Antibody Fv variants against a Bacillota heavy metal transport/detoxification protein

This site on a heavy metal transport/detoxification protein from Bacillota asks a binder to handle grease and charge together. It is built mostly from strands, with leucines and valines lying among lysines and glutamates, so covering the hydrophobic side chains risks stripping water from their charged neighbors. Every structure and binding outcome here is computed, not measured.

Target sequence: MLKKLSIEGMTCNHCVKRVENGLSELPGVKSVKVNLGSKSALVETEGEFDIQLLFNAVDEAGYDLTNVEVL

Starting Fv: VH: QVQLQQSGPRLVRPSQTLSLTCAISGDSISSLNFIWSWIRQSPSRGLEWLGRTLYLFDWKDDYAVSVKSRITVNPDTSRNQFTLQLNSVTPEDTALYYCARTDIEETDGVRTFDYWGQGTLVTVSS VL: QSALTQPASVSGSPGQSITISCTGTSSDIGGYDYVSWYQQHPDKAPKVLLYEVSKRPSGVSSRFSGSKSGNTASLTISGLQAEDQADYHCSSASSEELYVFGGGTKLTVL

Here is the predicted structure of the unmutated complex.
Amino acid sequence: MLKKLSIEGMTCNHCVKRVENGLSELPGVKSVKVNLGSKSALVETEGEFDIQLLFNAVDEAGYDLTNVEVL
Amino acid sequence: QVQLQQSGPRLVRPSQTLSLTCAISGDSISSLNFIWSWIRQSPSRGLEWLGRTLYLFDWKDDYAVSVKSRITVNPDTSRNQFTLQLNSVTPEDTALYYCARTDIEETDGVRTFDYWGQGTLVTVSS
Amino acid sequence: QSALTQPASVSGSPGQSITISCTGTSSDIGGYDYVSWYQQHPDKAPKVLLYEVSKRPSGVSSRFSGSKSGNTASLTISGLQAEDQADYHCSSASSEELYVFGGGTKLTVL
């Protein structure tokens, strides 16, 4: 299952790393790629996945997850 | 400007493999921004999505249930193109075939097709 | 056949408004807000008119509007013009398929 995350507040490559690390640690996440230029991340999940985990992880990294879209 | 240029044979015999190519200019096929799909159109079934490929660390593929056992969509980064292979065709596979792009980073929706190839009418007949 | 049901044809006179319906089930239109509409002129590829039920891409006239209620999505074209004569296709996400399409509607401008 592929999801696009829209993330506000990322301004540098350190922001990207923090978001990537936070998302990659979640159980059920297979792949994460953050794109700073488009203020987004692509996330591959396995099985049923609780979207709230994505919101929590981005918030804990210090940024604002504004939308999640299933690709 | 983005262009999708299709090529491939227009006549295929039953039981053979239908192979079509979509060459991309103006974008990289391996960009994280894009999903690349094959869609066909026939009078009896209208538009029908067949499959897609996208790059996220490796190539990911999704196929329509109706063709899943017979279809392969292959990216070719060196030529900046992707192909459709549909095995064991029957006359029911006669259709106008399109390749199409989804731009997942624009505001035009992650489930739309914003650029299409010119279309290739493929006839499956003996 | 097509997963989504559209009328085969509709017609209208210049200046009128017309509506094209797209009916599915709770497993597609009723369950998802990923409804799109495409316009297709003869011998041309489809072009996106609307996405996510009612949103317009940049450059698409505000004469095109969309909505849904329950399992039915609608495309409305106001101020009908001769160049609106084309085929119109709806699509949706589905629980079984990433993309499902309607059978298409031929619009004739009289």

Numbering is sequential along each chain. HC and LC mark the antibody's heavy and light chains, and residues without a prefix belong to the target. At the start, CDR-H2 lies across Leu2, Leu42, Glu44 and the strand from Ser31 to Lys33, while CDR-H3 reaches Lys4, Ser38 and the C-terminal stretch from Glu69 to Leu71. Each variant is built on and compared with the reference, the best design so far.

HC Arg52→Tyr/Leu56→Ala scores below the starting reference. HC Arg52 normally hydrogen-bonds to the Leu71 backbone, and HC Leu56 rests against Ser31, Lys33 and Leu42. The variant cannot be placed reliably on the target. Losing either the arginine's hydrogen bond or the leucine's nonpolar bulk could be responsible.

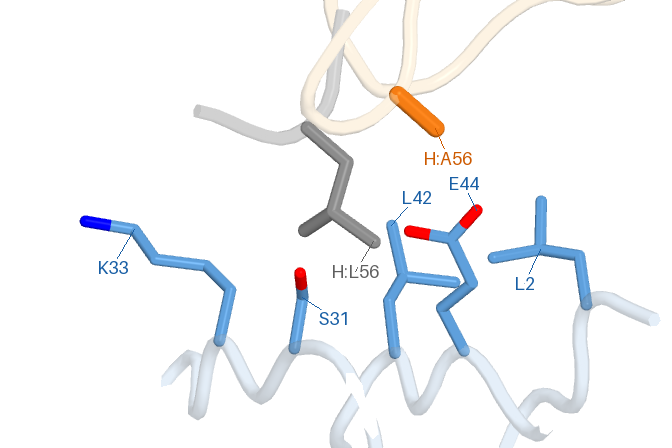
HC Leu56→Ala, with the old side chain in gray, the new one in orange and target residues, including Ser31, Lys33 and Leu42, in blue. Throughout, dashed lines are the polar contacts of just the one model drawn; the description keeps to bonds found in a majority of the models.

HC Glu105→Gly is predicted to boost binding greatly and becomes the reference. The CDR-H3 glutamate hydrogen-bonds to Ser38 and Ser40, whereas glycine only grazes Lys4 and Ser38, and a bond from LC Tyr34 to the Val70 backbone also goes. Since contacts are lost, the benefit presumably lies elsewhere: the serines may poorly repay the desolvation of a carboxylate, or glycine may relax the loop.

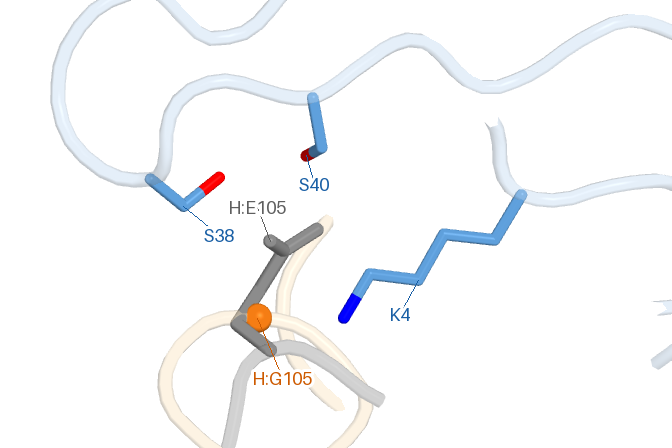
HC Glu105→Gly beside target Lys4, Ser38 and Ser40.

HC Phe57→Asn/Glu106→Gln scores above the reference, and both substitutions carry forward. A ring lying over Ser31, Val32 and Lys33 gives way to an amide that hydrogen-bonds to the Val32 backbone, and HC Leu56 picks up contact with Ser31 and Lys33. HC position 106 sheds a charge but has no consistent partner before or after. Either change could supply the gain.

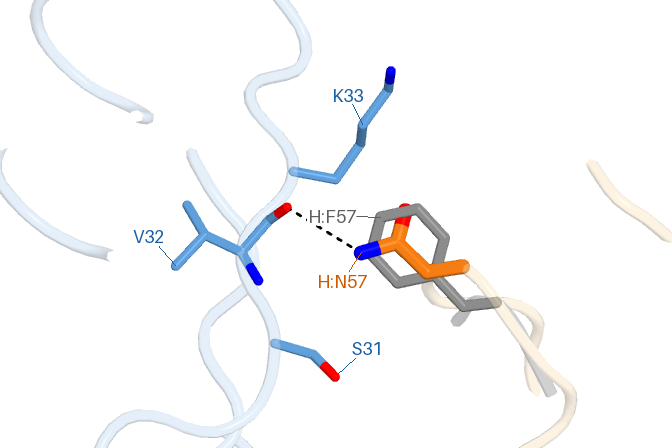
HC Phe57→Asn along target Ser31, Val32 and Lys33.

HC Asn57→Gly leaves predicted binding essentially unchanged, so the asparagine stays. The bond to Val32 disappears, as does a backbone bond from HC Thr107 to Lys4. The asparagine's bond therefore seems to add little on balance, which is common where water can serve as an alternative partner.

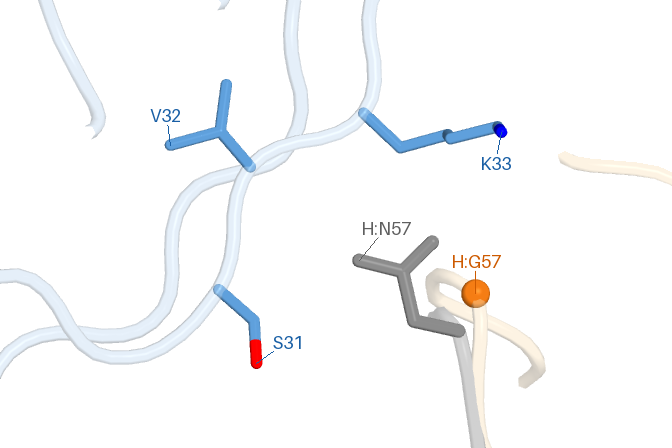
HC Asn57→Gly with target Ser31, Val32 and Lys33.

HC Arg111→Trp is computed to be strongly unfavorable. Like arginine, tryptophan hydrogen-bonds to the Val70 backbone and leans on Leu71. Elsewhere in CDR-H3, however, HC Val110 leaves Glu69 and HC Thr107 loses its backbone bond to Lys4. The rigid indole may keep the local contacts at the price of disturbing the loop.

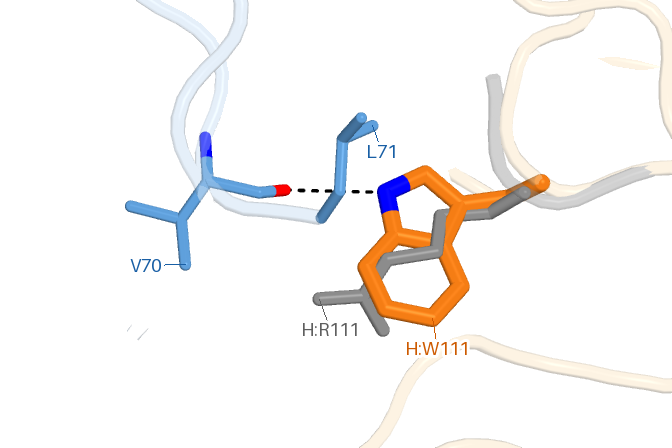
HC Arg111→Trp next to target Val70 and Leu71.

With HC Leu56→Phe/Arg111→Gln, the design scores far below the reference. One substitution puts a ring where leucine meets Ser31, Lys33 and Leu42, and the other shortens and neutralizes the side chain that reaches Val70. No dependable model of the complex emerges, so this variant cannot separate their effects.

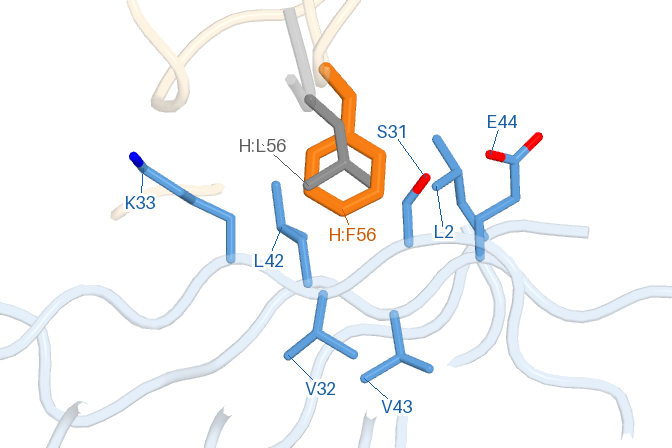
HC Leu56→Phe among target residues including Ser31, Lys33 and Leu42.

LC Tyr34→Arg/Ala93→Phe is predicted to stabilize the complex and gives the new reference. In CDR-L3, phenylalanine covers Val70 and Leu71, which alanine does not engage, while LC position 34 stays at the fringe. Around them, LC Ser95 meets Met1, HC Arg111 trades its Leu71 contact for a salt bridge with Glu69, and the backbone bond to Lys4 passes from HC Thr107 to HC Gln106. Burying the hydrophobic C-terminus is a plausible explanation, although neither substitution is tested alone.

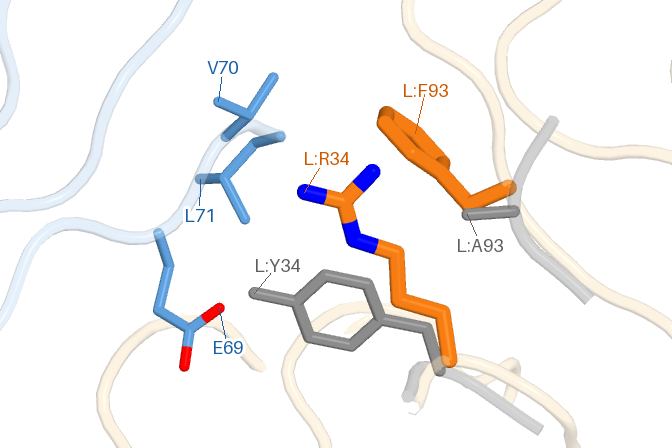
LC Tyr34→Arg/Ala93→Phe around target Glu69, Val70 and Leu71.

HC Tyr55→Asp/Arg111→Val is predicted to diminish binding sharply. Valine loses the arginine's links to Glu69 and Val70, although LC Arg34 now bonds to the Val70 backbone. HC position 55 has no lasting target contact in either form, yet next to it HC Leu56 lets go of Ser31 and Leu42, and HC Asn57 of Val32. The aspartate may unsettle CDR-H2, so the loss cannot simply be assigned to the valine.

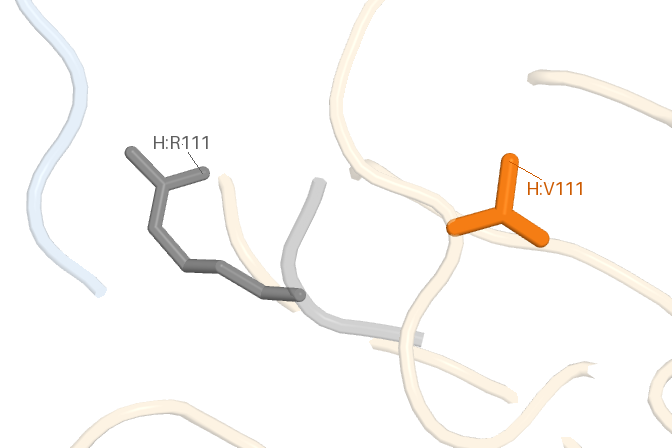
HC Arg111→Val, with the old binder laid onto the new pose and no target residue near enough to draw.

HC Leu54→Lys scores far below the reference. The leucine sits against Leu2, and with lysine there is no trustworthy placement of the antibody. The likely difficulty is that an ammonium group gives up water at a nonpolar contact and receives nothing in return.

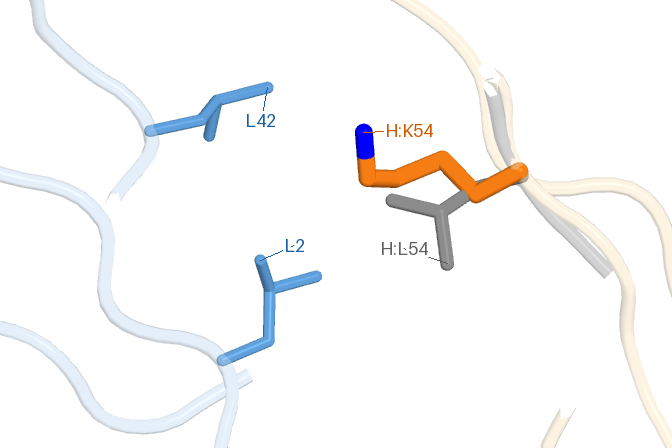
HC Leu54→Lys near target Leu2 and Leu42.

HC Gln106→Ser/Arg111→Thr scores about level with the reference and is not kept. Serine preserves the backbone bond to Lys4, which does not require a glutamine side chain. Threonine gives up Glu69 and Val70, but LC Arg34 bonds to the Val70 backbone and HC Thr107 meets Lys39, perhaps in compensation. In this setting, at least, HC Arg111 and its salt bridge are dispensable.

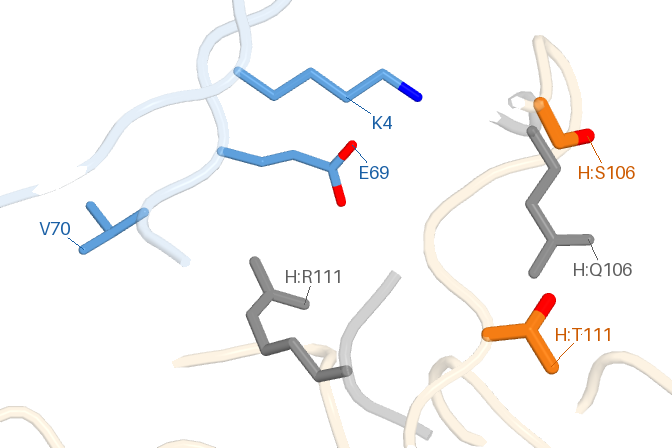
HC Gln106→Ser/Arg111→Thr with target Lys4, Glu69 and Val70.

HC Leu56→Asn/LC Leu98→Trp is predicted to destabilize the complex severely. Asparagine is close to leucine in size but offers a polar amide to Leu42 and its neighbors, while tryptophan adds bulk where LC Leu98 only brushes Leu71. Either could hurt, and the modeled arrangement is too uncertain to say which does.

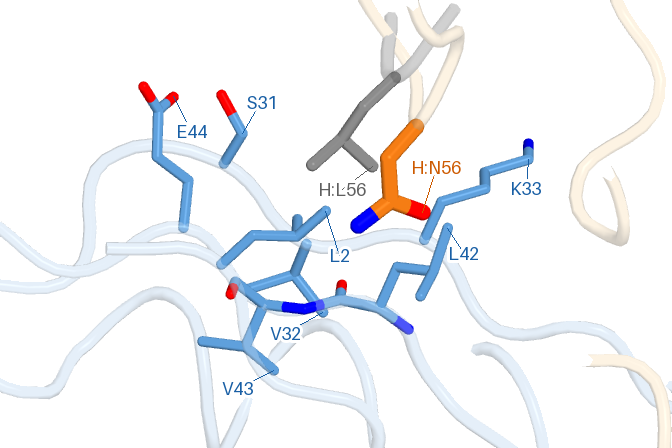
HC Leu56→Asn, laid onto the earlier design's pose, near target Ser31, Lys33 and Leu42.

HC Asn33→Pro/Gly105→Asp is computed to be highly unfavorable. Proline removes a CDR-H1 hydrogen bond to Asn35. Aspartate bonds to Ser38 and Ser40 and forms a salt bridge with Lys4, but HC Gln106 loses Lys4, HC Val110 loses Leu71 and HC Asn57 loses Val32. As with the original glutamate, an acid here may cost more than its contacts return, though the proline could also contribute.

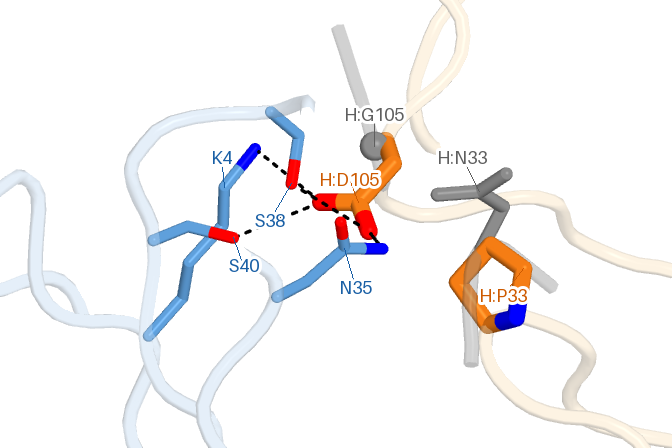
HC Asn33→Pro/Gly105→Asp beside target Lys4, Asn35, Ser38 and Ser40.

HC Leu56→Phe, on its own, scores far below the reference. The ring retains the leucine's partners and adds Leu2, Val32 and Glu44, while HC Asn33 loses its bond to Asn35. Touching more residues need not mean fitting better, and a broad, flat ring may crowd a spot that suits leucine. This substitution could also account for the earlier loss when it is paired with HC Arg111→Gln.

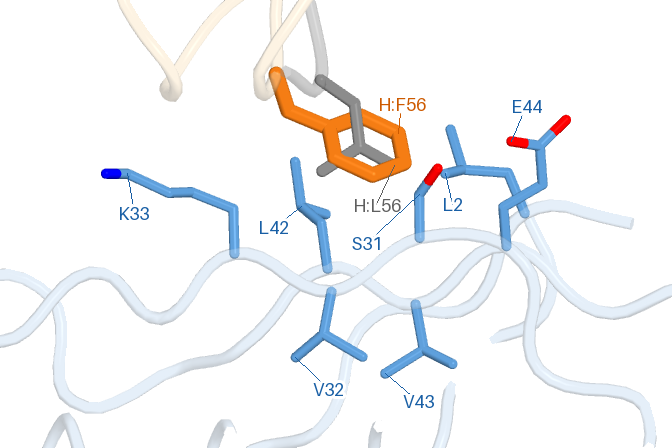
HC Leu56→Phe amid target Leu2, Ser31, Val32, Lys33, Leu42 and Glu44.

For HC Gln106→Trp, the prediction is greatly diminished binding. The indole spreads over Asn35, Ser38, Ser40, Ala41 and Leu42, and the backbone bond to Lys4 shifts to HC Gly105. LC Arg34 gains Glu69 and Val70, but HC Asn33, HC Val110 and HC Arg111 lose their holds on Asn35, Leu71 and Val70, respectively. Making room for tryptophan appears to displace better interactions.

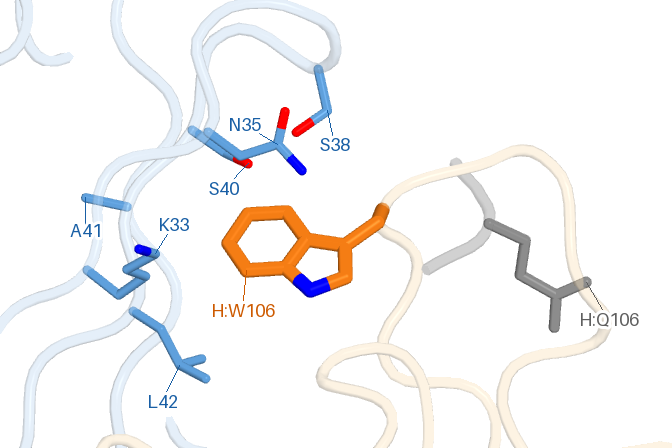
HC Gln106→Trp, with the old binder laid onto the new pose, near target Asn35, Ser38, Ser40 and Leu42.

HC Asn33→His/Lys60→Ser is predicted to destabilize the complex substantially. Histidine merely skims Asn35, where asparagine makes a hydrogen bond. HC Lys60 bonds to Ser31 and lies along Glu44 in a salt bridge, and serine retains only a hydrogen bond to Glu44. Both polar attachments are eroded, so their shares in the loss are unknown.

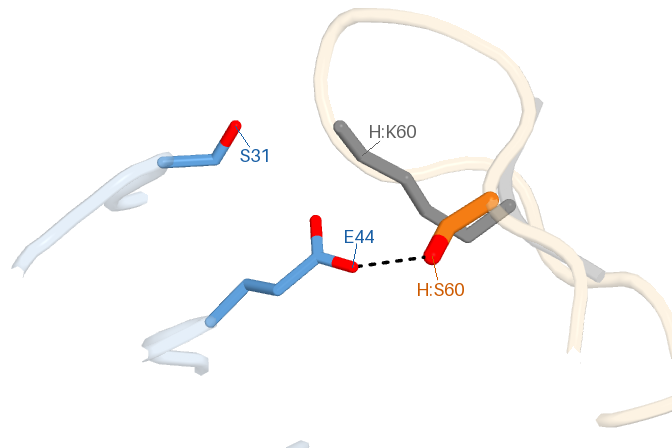
HC Lys60→Ser opposite target Ser31 and Glu44.

HC Leu56→Gly/LC Phe93→Lys scores far below the reference. Glycine removes the side chain that meets Ser31, Lys33 and Leu42, and lysine puts a charge in place of the ring covering Val70 and Leu71. No convincing bound structure results, which is consistent with weakening both hydrophobic patches at once.

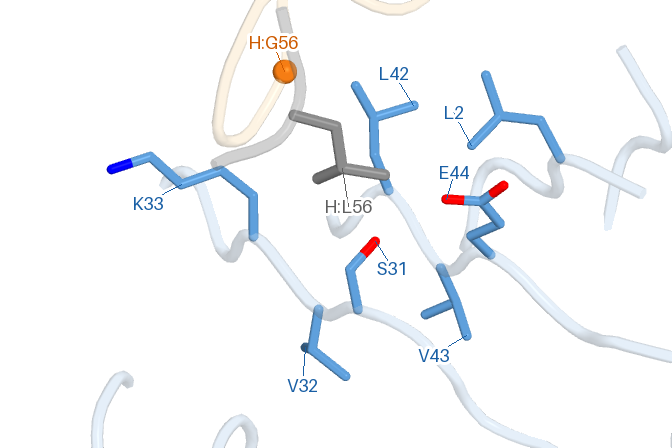
HC Leu56→Gly facing target residues including Ser31, Lys33 and Leu42.

HC Leu32→Phe/LC Ser95→Tyr is computed to be very unfavorable. Phenylalanine keeps the leucine's contacts with Lys33 and Asn35 and adds Leu42, and tyrosine touches Met1 as serine does. The contacts do not explain the drop.

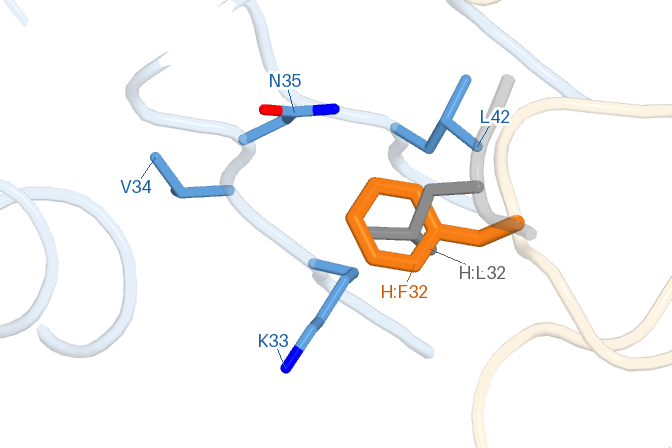
HC Leu32→Phe alongside target Lys33, Val34, Asn35 and Leu42.

The best design overall carries HC Phe57→Asn/Glu105→Gly/Glu106→Gln and LC Tyr34→Arg/Ala93→Phe. It scores far above the start, and its interface is modeled with confidence.

Final Fv: VH: QVQLQQSGPRLVRPSQTLSLTCAISGDSISSLNFIWSWIRQSPSRGLEWLGRTLYLNDWKDDYAVSVKSRITVNPDTSRNQFTLQLNSVTPEDTALYYCARTDIGQTDGVRTFDYWGQGTLVTVSS VL: QSALTQPASVSGSPGQSITISCTGTSSDIGGYDRVSWYQQHPDKAPKVLLYEVSKRPSGVSSRFSGSKSGNTASLTISGLQAEDQADYHCSSFSSEELYVFGGGTKLTVL

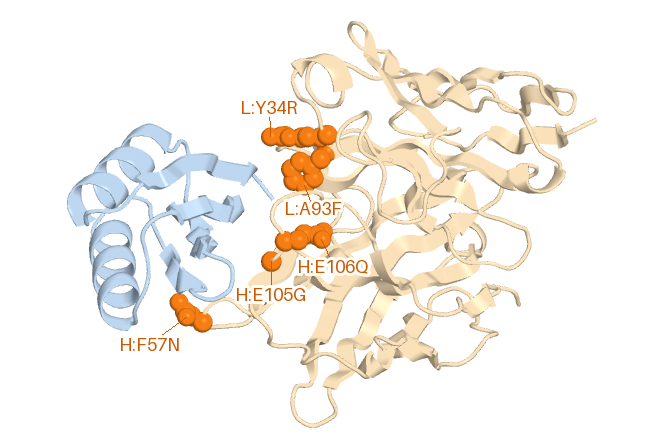
The whole final complex, with the target in pale blue, the binder in pale orange and side chains that differ from the start as orange spheres.

For this target, the predictions favor closely fitted hydrophobic contacts: leucine at HC 54 against Leu2, and leucine at HC 56 against Ser31, Lys33 and Leu42. They also favor LC Phe93 over Val70 and Leu71, in company with LC Arg34. Around these, HC Lys60 at Glu44, HC Asn33 at Asn35 and HC Arg52 at the Leu71 backbone look worth keeping, though the evidence comes from paired substitutions. CDR-H3 does best with glycine at HC 105 and a modest polar residue at HC 106, whose backbone joins that of HC Ile104 in holding Lys4. HC 57 accepts asparagine or glycine, and HC 111 accepts arginine or, alongside HC Ser106, threonine. The predictions argue against lysine at HC 54, an acid at HC 105, and bulky aromatics at HC 56, 106 or 111, even where these touch more of the target.